Interviewer: One aspartate on a helix of our target, an HPt domain-containing protein from an unclassified Mortierella, faces two arginines of the starting nanobody.

The target is: MDDEDEFSKNLVHNYFEQAQSAFDDMDAAMSSSDLAALSRLGHFLKGSSAQLGVLKVKASCEKLQYYGQGKDAQGQHSHISNEEAEKQIRILLVQMRREYDEAESYLRDFYREESPLSQE

The nanobody is: QVQLQESGGGLVQAGDSLRLSCTTSGSAIIGRSMGWFRQAPGEEREFGASIDSDGNTNYADSVKGRFTISRDNAKNTVYLQMNSLKAEDTAVYYCAAFGIIGGVGVDGVRYWGQGTQVTVSS

Computed backbone of the complex, before any changes:
């Protein structure tokens, strides 16, 4: 019985869906300039990413958490304006999506899953 | 695109039971709290029940003990079992998917269903 492999596949599959939901909600928070929501969303996805060892996404989520709190990328109080935080977050979300796409591809290959169909 | 579709509404007598279902398109139910709201004619939409991704539930006082929310993630479906229905339960019932972050009030809903009418006659 290979229950550990099935458990790991389910955990990874849930991560893919959680990440997509988190990205959707991050886009909505950006549209409303809700920095507090972006910080909490960063914290959420950081935890999920850490659980699976998705280290690049985890690190980017940590920066998102800090920018949403008005801190710099290292988590120090820098008194950046909300406008500057939003600018940095916009750049970061592009990077984070690329990092996530790389991780998704790696994890699907590791578990011998097909890449997601883009349509049809 | 997330779509929520309710079913199971109808006309019943006071004291009857009904079970509402809410089926989501895709897998958006996973990782989200889900809920049921209701809106009587001329009233604001009000919270009825919620269930988080771990299965923990919350209920409005007006329905506690009579309604039970549940979820079946394998079927992408949320249910509302409504027992001991009263005329005051007459409303359009809406399935809701909450944002990953935020409360379970109306302002926390990310996606709404179209609603299903429940009418309880005395």

How do they meet?

Designer: All structures and binding outcomes here are computed, not measured. Numbering runs sequentially along each chain. That aspartate is the target's Asp25, which forms salt bridges with the binder's Arg32 in CDR1 and Arg110 in CDR3. CDR1 also reaches target Glu17, while CDR3 covers a patch around target Leu41 and Phe44.

Interviewer: Take I100V/I101E, in CDR3. Would its predicted binding be weaker or stronger than the starting template's?

Designer: Ile100 rests against target Ser21, Leu41 and Phe44, with a backbone hydrogen bond to Asp25, and Ile101 lies against target Arg40 and Leu41. Predicted binding is far stronger, so this becomes the template. Val100 keeps the backbone bond and the Phe44 contact. Glu101 still lies against Arg40 and Leu41, where the arginine's positive charge may offset repulsion from nearby Asp25. The binder's Tyr111 now packs and hydrogen-bonds with Asp25, while Arg110 loses its salt bridge. Neither edit can be credited alone.

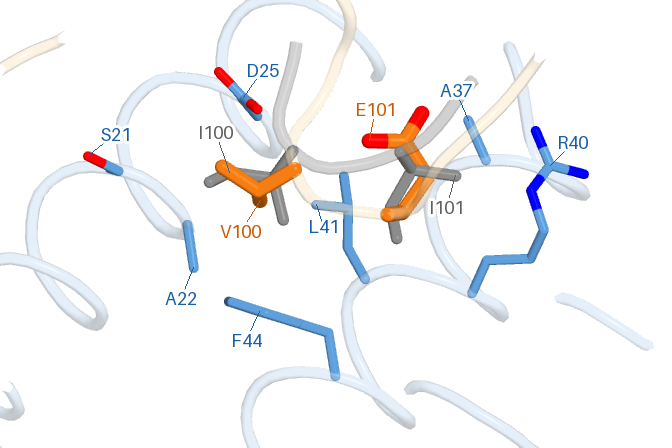
I100V/I101E near target Asp25, Arg40 and Phe44, with old side chains gray, new ones orange and target residues blue. The close-ups each come from a single predicted structure, whose polar contacts are dashed; only those that persist from model to model count as bonds in the text.

Interviewer: How should G99D/R110E rank against the template?

Designer: In CDR3, Gly99 grazes target Asp25 and Arg110 leans on target Ala28. The variant ranks far below, with no reliable placement predicted. Both edits add negative charge near Asp25, so repulsion is plausible.

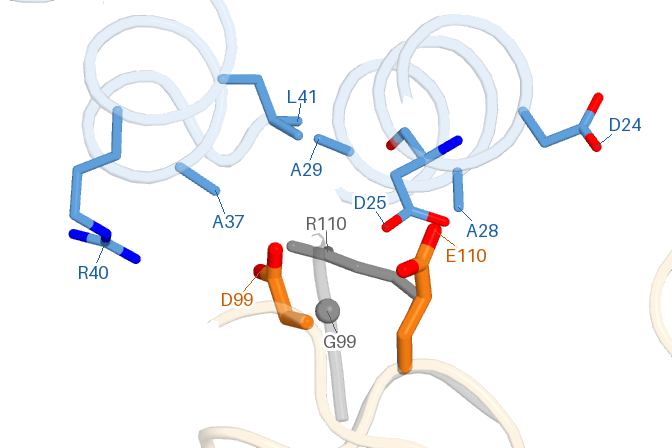
G99D/R110E laid onto the template's pose, near target Asp25 and Ala28.

Interviewer: Is G99V/V100W predicted to strengthen or weaken binding?

Designer: Gly99 sits just beside target Asp25, which Val100 bonds through its backbone while touching target Phe44. The variant is predicted to weaken binding greatly, leaving the pose uncertain. Both edits add bulk where the loop may have little room.

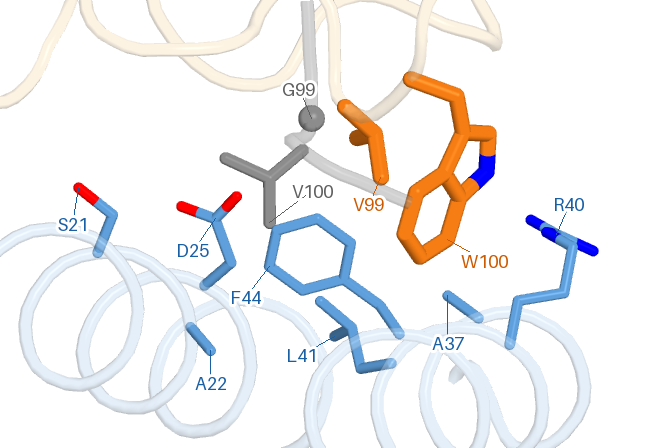
G99V/V100W laid onto the template's pose, near target Asp25 and Phe44.

Interviewer: Should I welcome E101D/R110Y/Y111R or worry about it?

Designer: Glu101 contacts target Arg40 and Leu41, Arg110 meets target Ala28, and Tyr111 hydrogen-bonds to target Asp25. Worry, since predicted binding is much worse. No dependable pose emerges, and with three contacting side chains replaced together, the cause stays open.

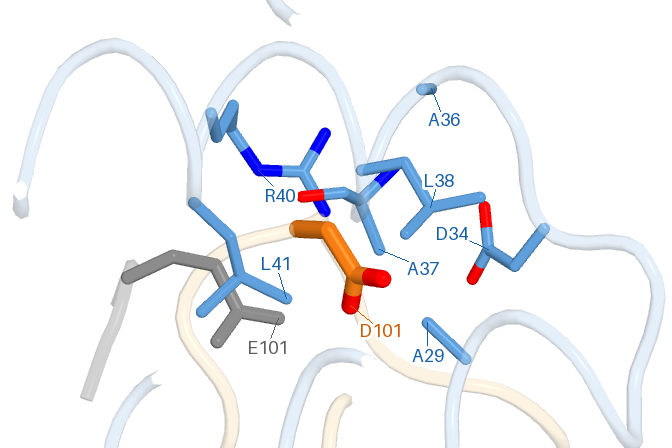
E101D laid onto the template's pose, near target Arg40 and Leu41.

Interviewer: Does I30M, in CDR1, favor or disfavor predicted binding?

Designer: Ile30 only brushes target Glu17. The edit is predicted to do neither, so the template stays. Met30 settles against Glu17 and makes a backbone hydrogen bond with target Ser21, but these extra contacts apparently add little.

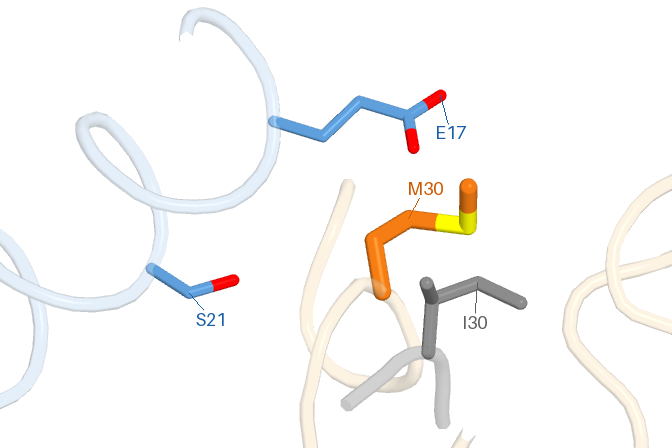
I30M beside target Glu17 and Ser21.

Interviewer: Would S27R/E101M/Y111H have weaker or stronger computed binding?

Designer: Ser27, in CDR1, has no lasting contact, Glu101 lies along target Arg40 and Leu41, and Tyr111 engages target Asp25. Far weaker, the prediction says, with no trustworthy pose. Losing the acid beside Arg40 or the tyrosine's packing could each contribute.

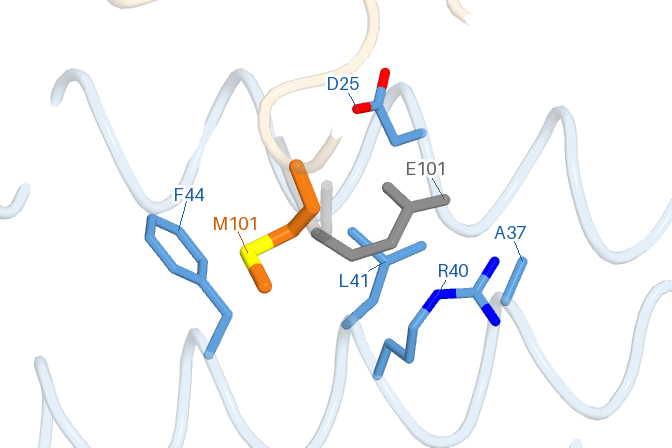
E101M near target Asp25, Arg40 and Leu41.

Interviewer: Where does S27I/I30V/E101N rank?

Designer: Ser27 lacks a steady partner, Ile30 skims target Glu17, and Glu101 meets target Arg40 and Leu41. The variant ranks below the template in predicted binding, and the nanobody sits differently. Ile27 touches target Asp27, and Val30 grazes target Arg90 and Val94. Asn101 hydrogen-bonds to the target's Tyr100 and Phe16 backbone, and rests on its Glu104. These bonds belong to another pose, which seems a poorer fit overall.

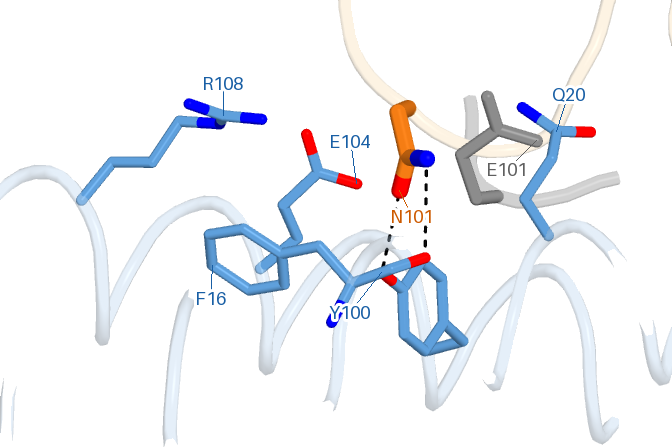
E101N, with the old binder laid onto the new pose, near target Phe16, Tyr100 and Glu104.

Interviewer: Is R32G/R110E/Y111L expected to strengthen or weaken binding?

Designer: Arg32 forms a salt bridge with target Asp25, Tyr111 hydrogen-bonds to it, and Arg110 touches target Ala28. The variant is expected to weaken binding sharply, and no clear pose results. Removing two partners of Asp25 while adding an acid nearby is a likely cause.

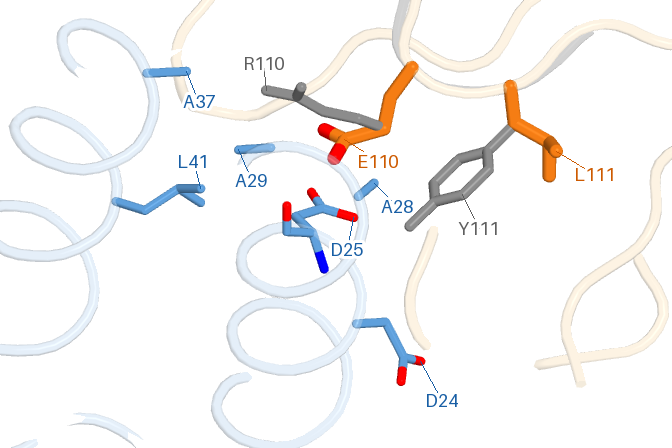
R110E/Y111L laid onto the template's pose, near target Asp24, Asp25 and Ala28.

Interviewer: Is E101D/Y111G grounds for hope or concern?

Designer: Glu101 rests on target Arg40 and Leu41, and Tyr111 on target Asp25. Concern, as predicted binding falls steeply. Asp101 keeps its packing and gains a salt bridge with Arg40, though it remains near Asp25's like charge. Gly111 holds no stable contact. The missing ring may outweigh the new bridge, but the edits aren't separated.

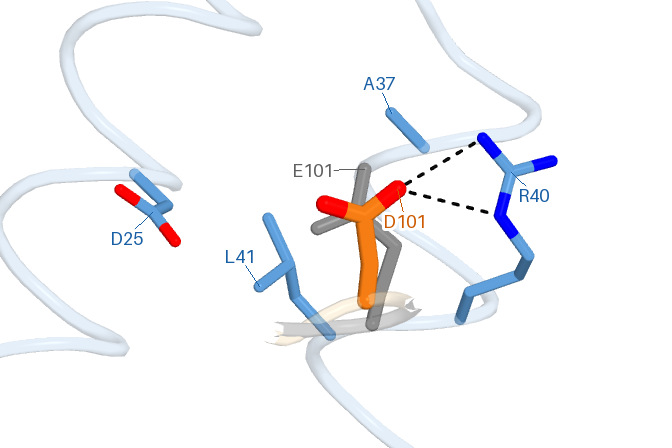
E101D beside target Asp25, Arg40 and Leu41.

Interviewer: Does Y111H alone favor or disfavor modelled binding?

Designer: Tyr111 both packs against target Asp25 and hydrogen-bonds to it. The edit strongly disfavors predicted binding. His111 retains a hydrogen bond but loses the packing, which suggests that the bond is not enough and the larger ring matters.

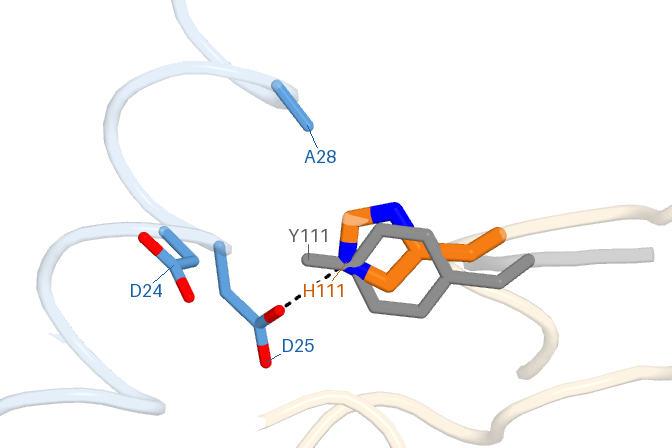
Y111H beside target Asp24, Asp25 and Ala28.

Interviewer: Would E101D/R110S be predicted as weaker or stronger than the template?

Designer: Glu101 touches target Arg40 and Leu41, and Arg110 touches target Ala28. Much weaker, by prediction, and without a settled pose. Both side chains get shorter, so they may no longer reach far enough to pack well.

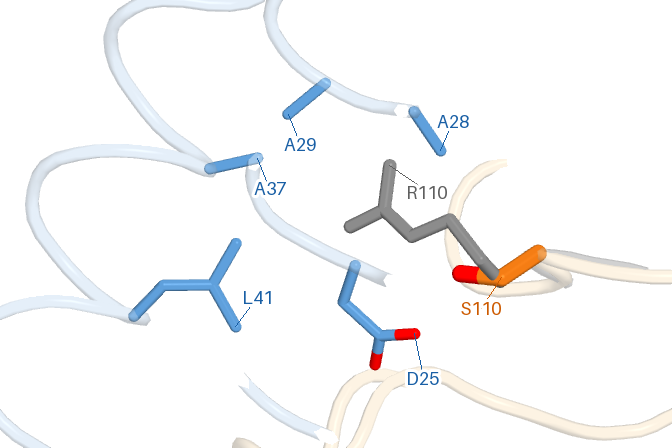
R110S laid onto the template's pose, near target Asp25 and Ala28.

Interviewer: How does V100L/E101Q rank?

Designer: Val100 meets target Phe44 and Asp25, and Glu101 sits by target Arg40 and Leu41. Far below the template, with no convincing pose predicted. Leucine is larger than valine and branches farther from the backbone, while glutamine keeps glutamate's length without its charge. Either change might be responsible.

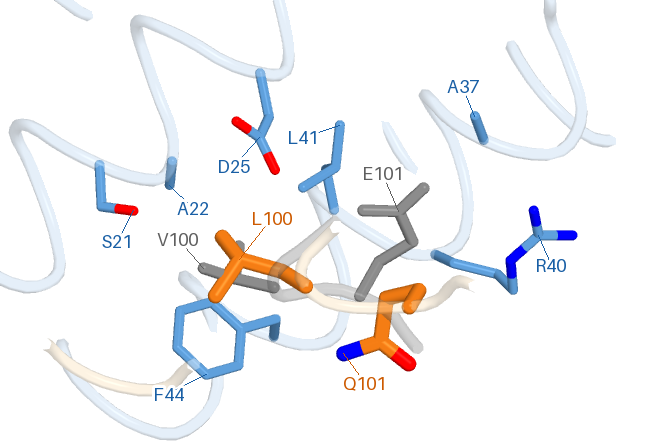
V100L/E101Q near target Asp25, Arg40 and Phe44.

Interviewer: Is G99N predicted to strengthen or weaken binding?

Designer: Gly99 makes only glancing contact with target Asp25. The edit is predicted to weaken binding severely, and the placement becomes unreliable. Together with the aspartate and valine variants, this suggests the loop needs glycine's small size or backbone freedom here.

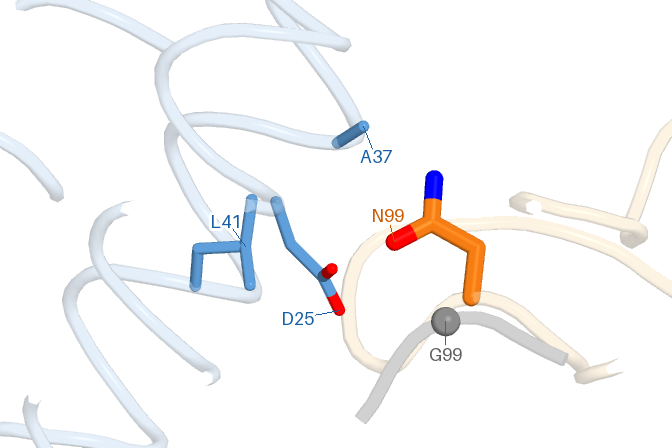
G99N laid onto the template's pose, near target Asp25, Ala37 and Leu41.

Interviewer: Should Y111E encourage me or worry me?

Designer: Tyr111 lies against target Asp25 and hydrogen-bonds to it. The edit should worry you, because computed binding is far worse and no firm pose appears. Glutamate removes the ring and probably puts negative charge near target Asp24 and Asp25.

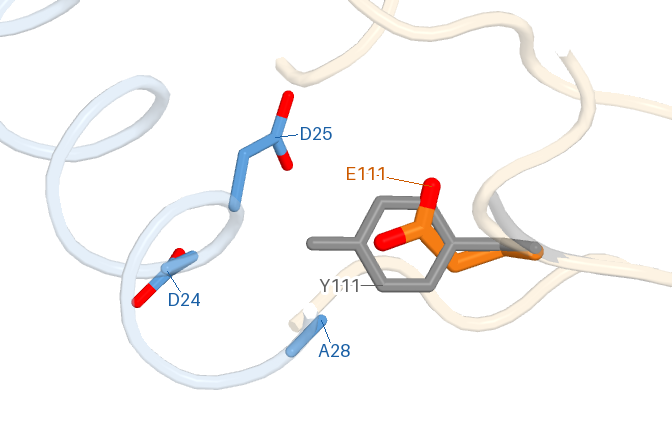
Y111E laid onto the template's pose, near target Asp24 and Asp25.

Interviewer: Is R32H expected to favor or disfavor binding?

Designer: Arg32 supplies CDR1's salt bridge to target Asp25. The edit heavily disfavors modelled binding and leaves the pose in doubt. Histidine is shorter and mostly uncharged, so it probably cannot sustain that bridge.

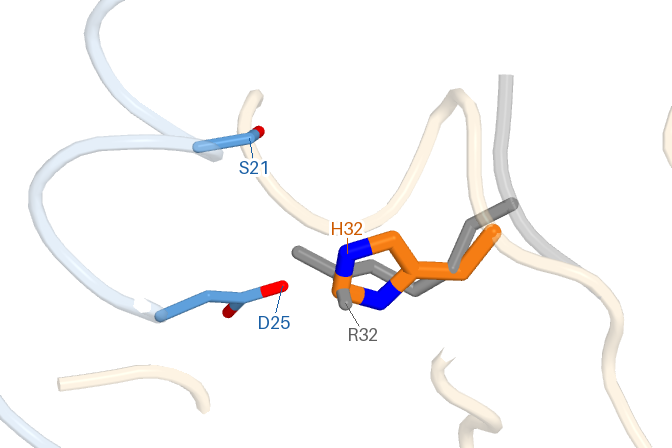
R32H laid onto the template's pose, near target Ser21 and Asp25.

Interviewer: Would I30M/V106E/Y111F make predicted binding weaker or stronger?

Designer: Ile30 grazes target Glu17, Val106 in CDR3 has no regular partner, and Tyr111 bonds to target Asp25. Stronger, according to the prediction, and this becomes the template. Met30 lies against Glu17, Phe111 rests on target Ala28, and the binder's Val100 gains packing against Asp25. Glu106 makes no steady contact. The tyrosine hydroxyl looks dispensable here, consistent with its six-membered ring being the useful part. I30M alone changes little, but the gain cannot be assigned to any one edit.

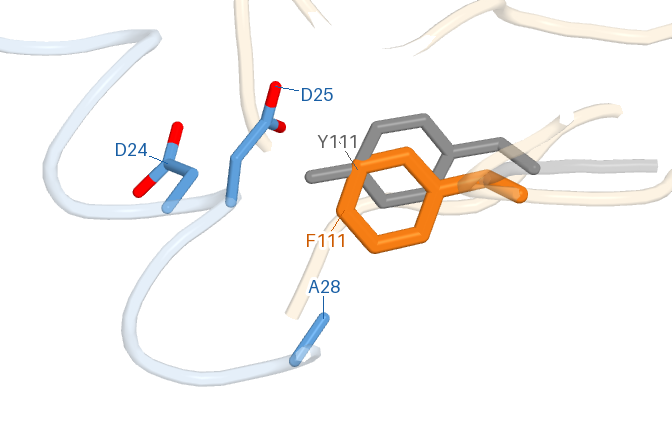
Y111F beside target Asp24, Asp25 and Ala28.

Interviewer: How should D107A rank against that template?

Designer: Asp107, in CDR3, has no persistent contact with the target. The variant ranks above in predicted binding and becomes the template. Ala107 has no such contact either, so contacts don't explain the gain. Less negative charge near an acidic site, or a change in loop shape, might.

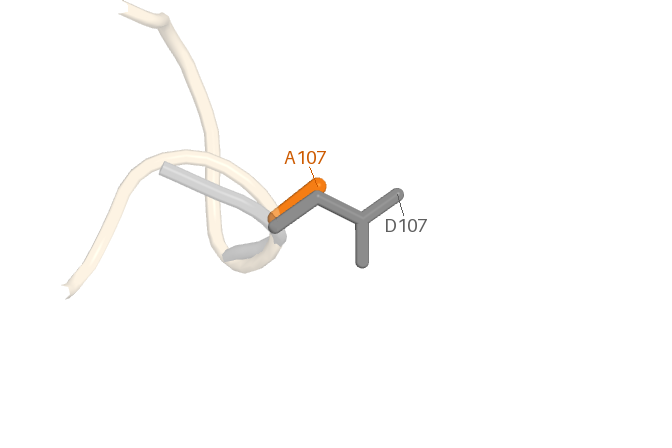
D107A, with no target residue close enough to draw.

Interviewer: Which design comes out best overall?

Designer: The one carrying I30M/I100V/I101E/V106E/D107A/Y111F. It is predicted to bind far better than the start, with a confidently modelled interface.

Its sequence is: QVQLQESGGGLVQAGDSLRLSCTTSGSAIMGRSMGWFRQAPGEEREFGASIDSDGNTNYADSVKGRFTISRDNAKNTVYLQMNSLKAEDTAVYYCAAFGVEGGVGEAGVRFWGQGTQVTVSS

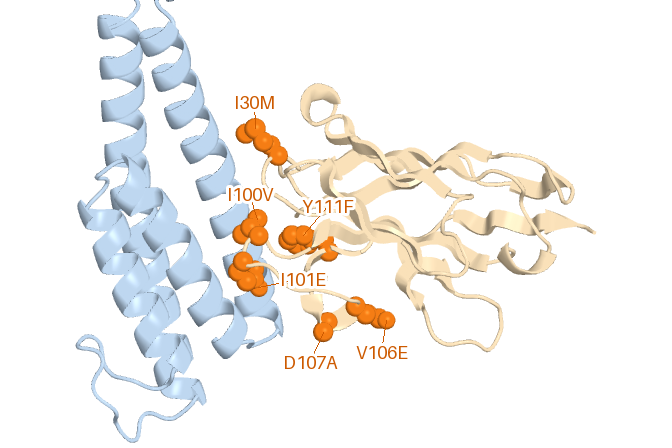
The whole final complex, with the target pale blue, the binder pale orange and side chains that differ from the start as orange spheres.

Interviewer: So what does this target want from a binder?

Designer: The predictions favor surrounding its Asp25. In the final design, the binder's Arg32 and Arg110 both form salt bridges with it, Val100 contributes a backbone hydrogen bond, and Phe111 packs against it and target Ala28.

On the binder, they favor arginine at 32, glycine at 99 and a six-membered aromatic ring at 111, each supported by a single-edit variant. They also favor a compact hydrophobic residue at 100 against target Phe44, arginine at 110, and glutamate at 101, which ends up salt-bridged to target Arg40, though these preferences rest on combined edits. At the edges, the binder's Val2 and Ser27 meet target Asp24, and Met30 covers target Asn14 and Glu17.

The predictions argue against acids at binder positions 99, 110 and 111, extra bulk at 99 or 100, and giving up the ring packing at 111, even when a hydrogen bond survives.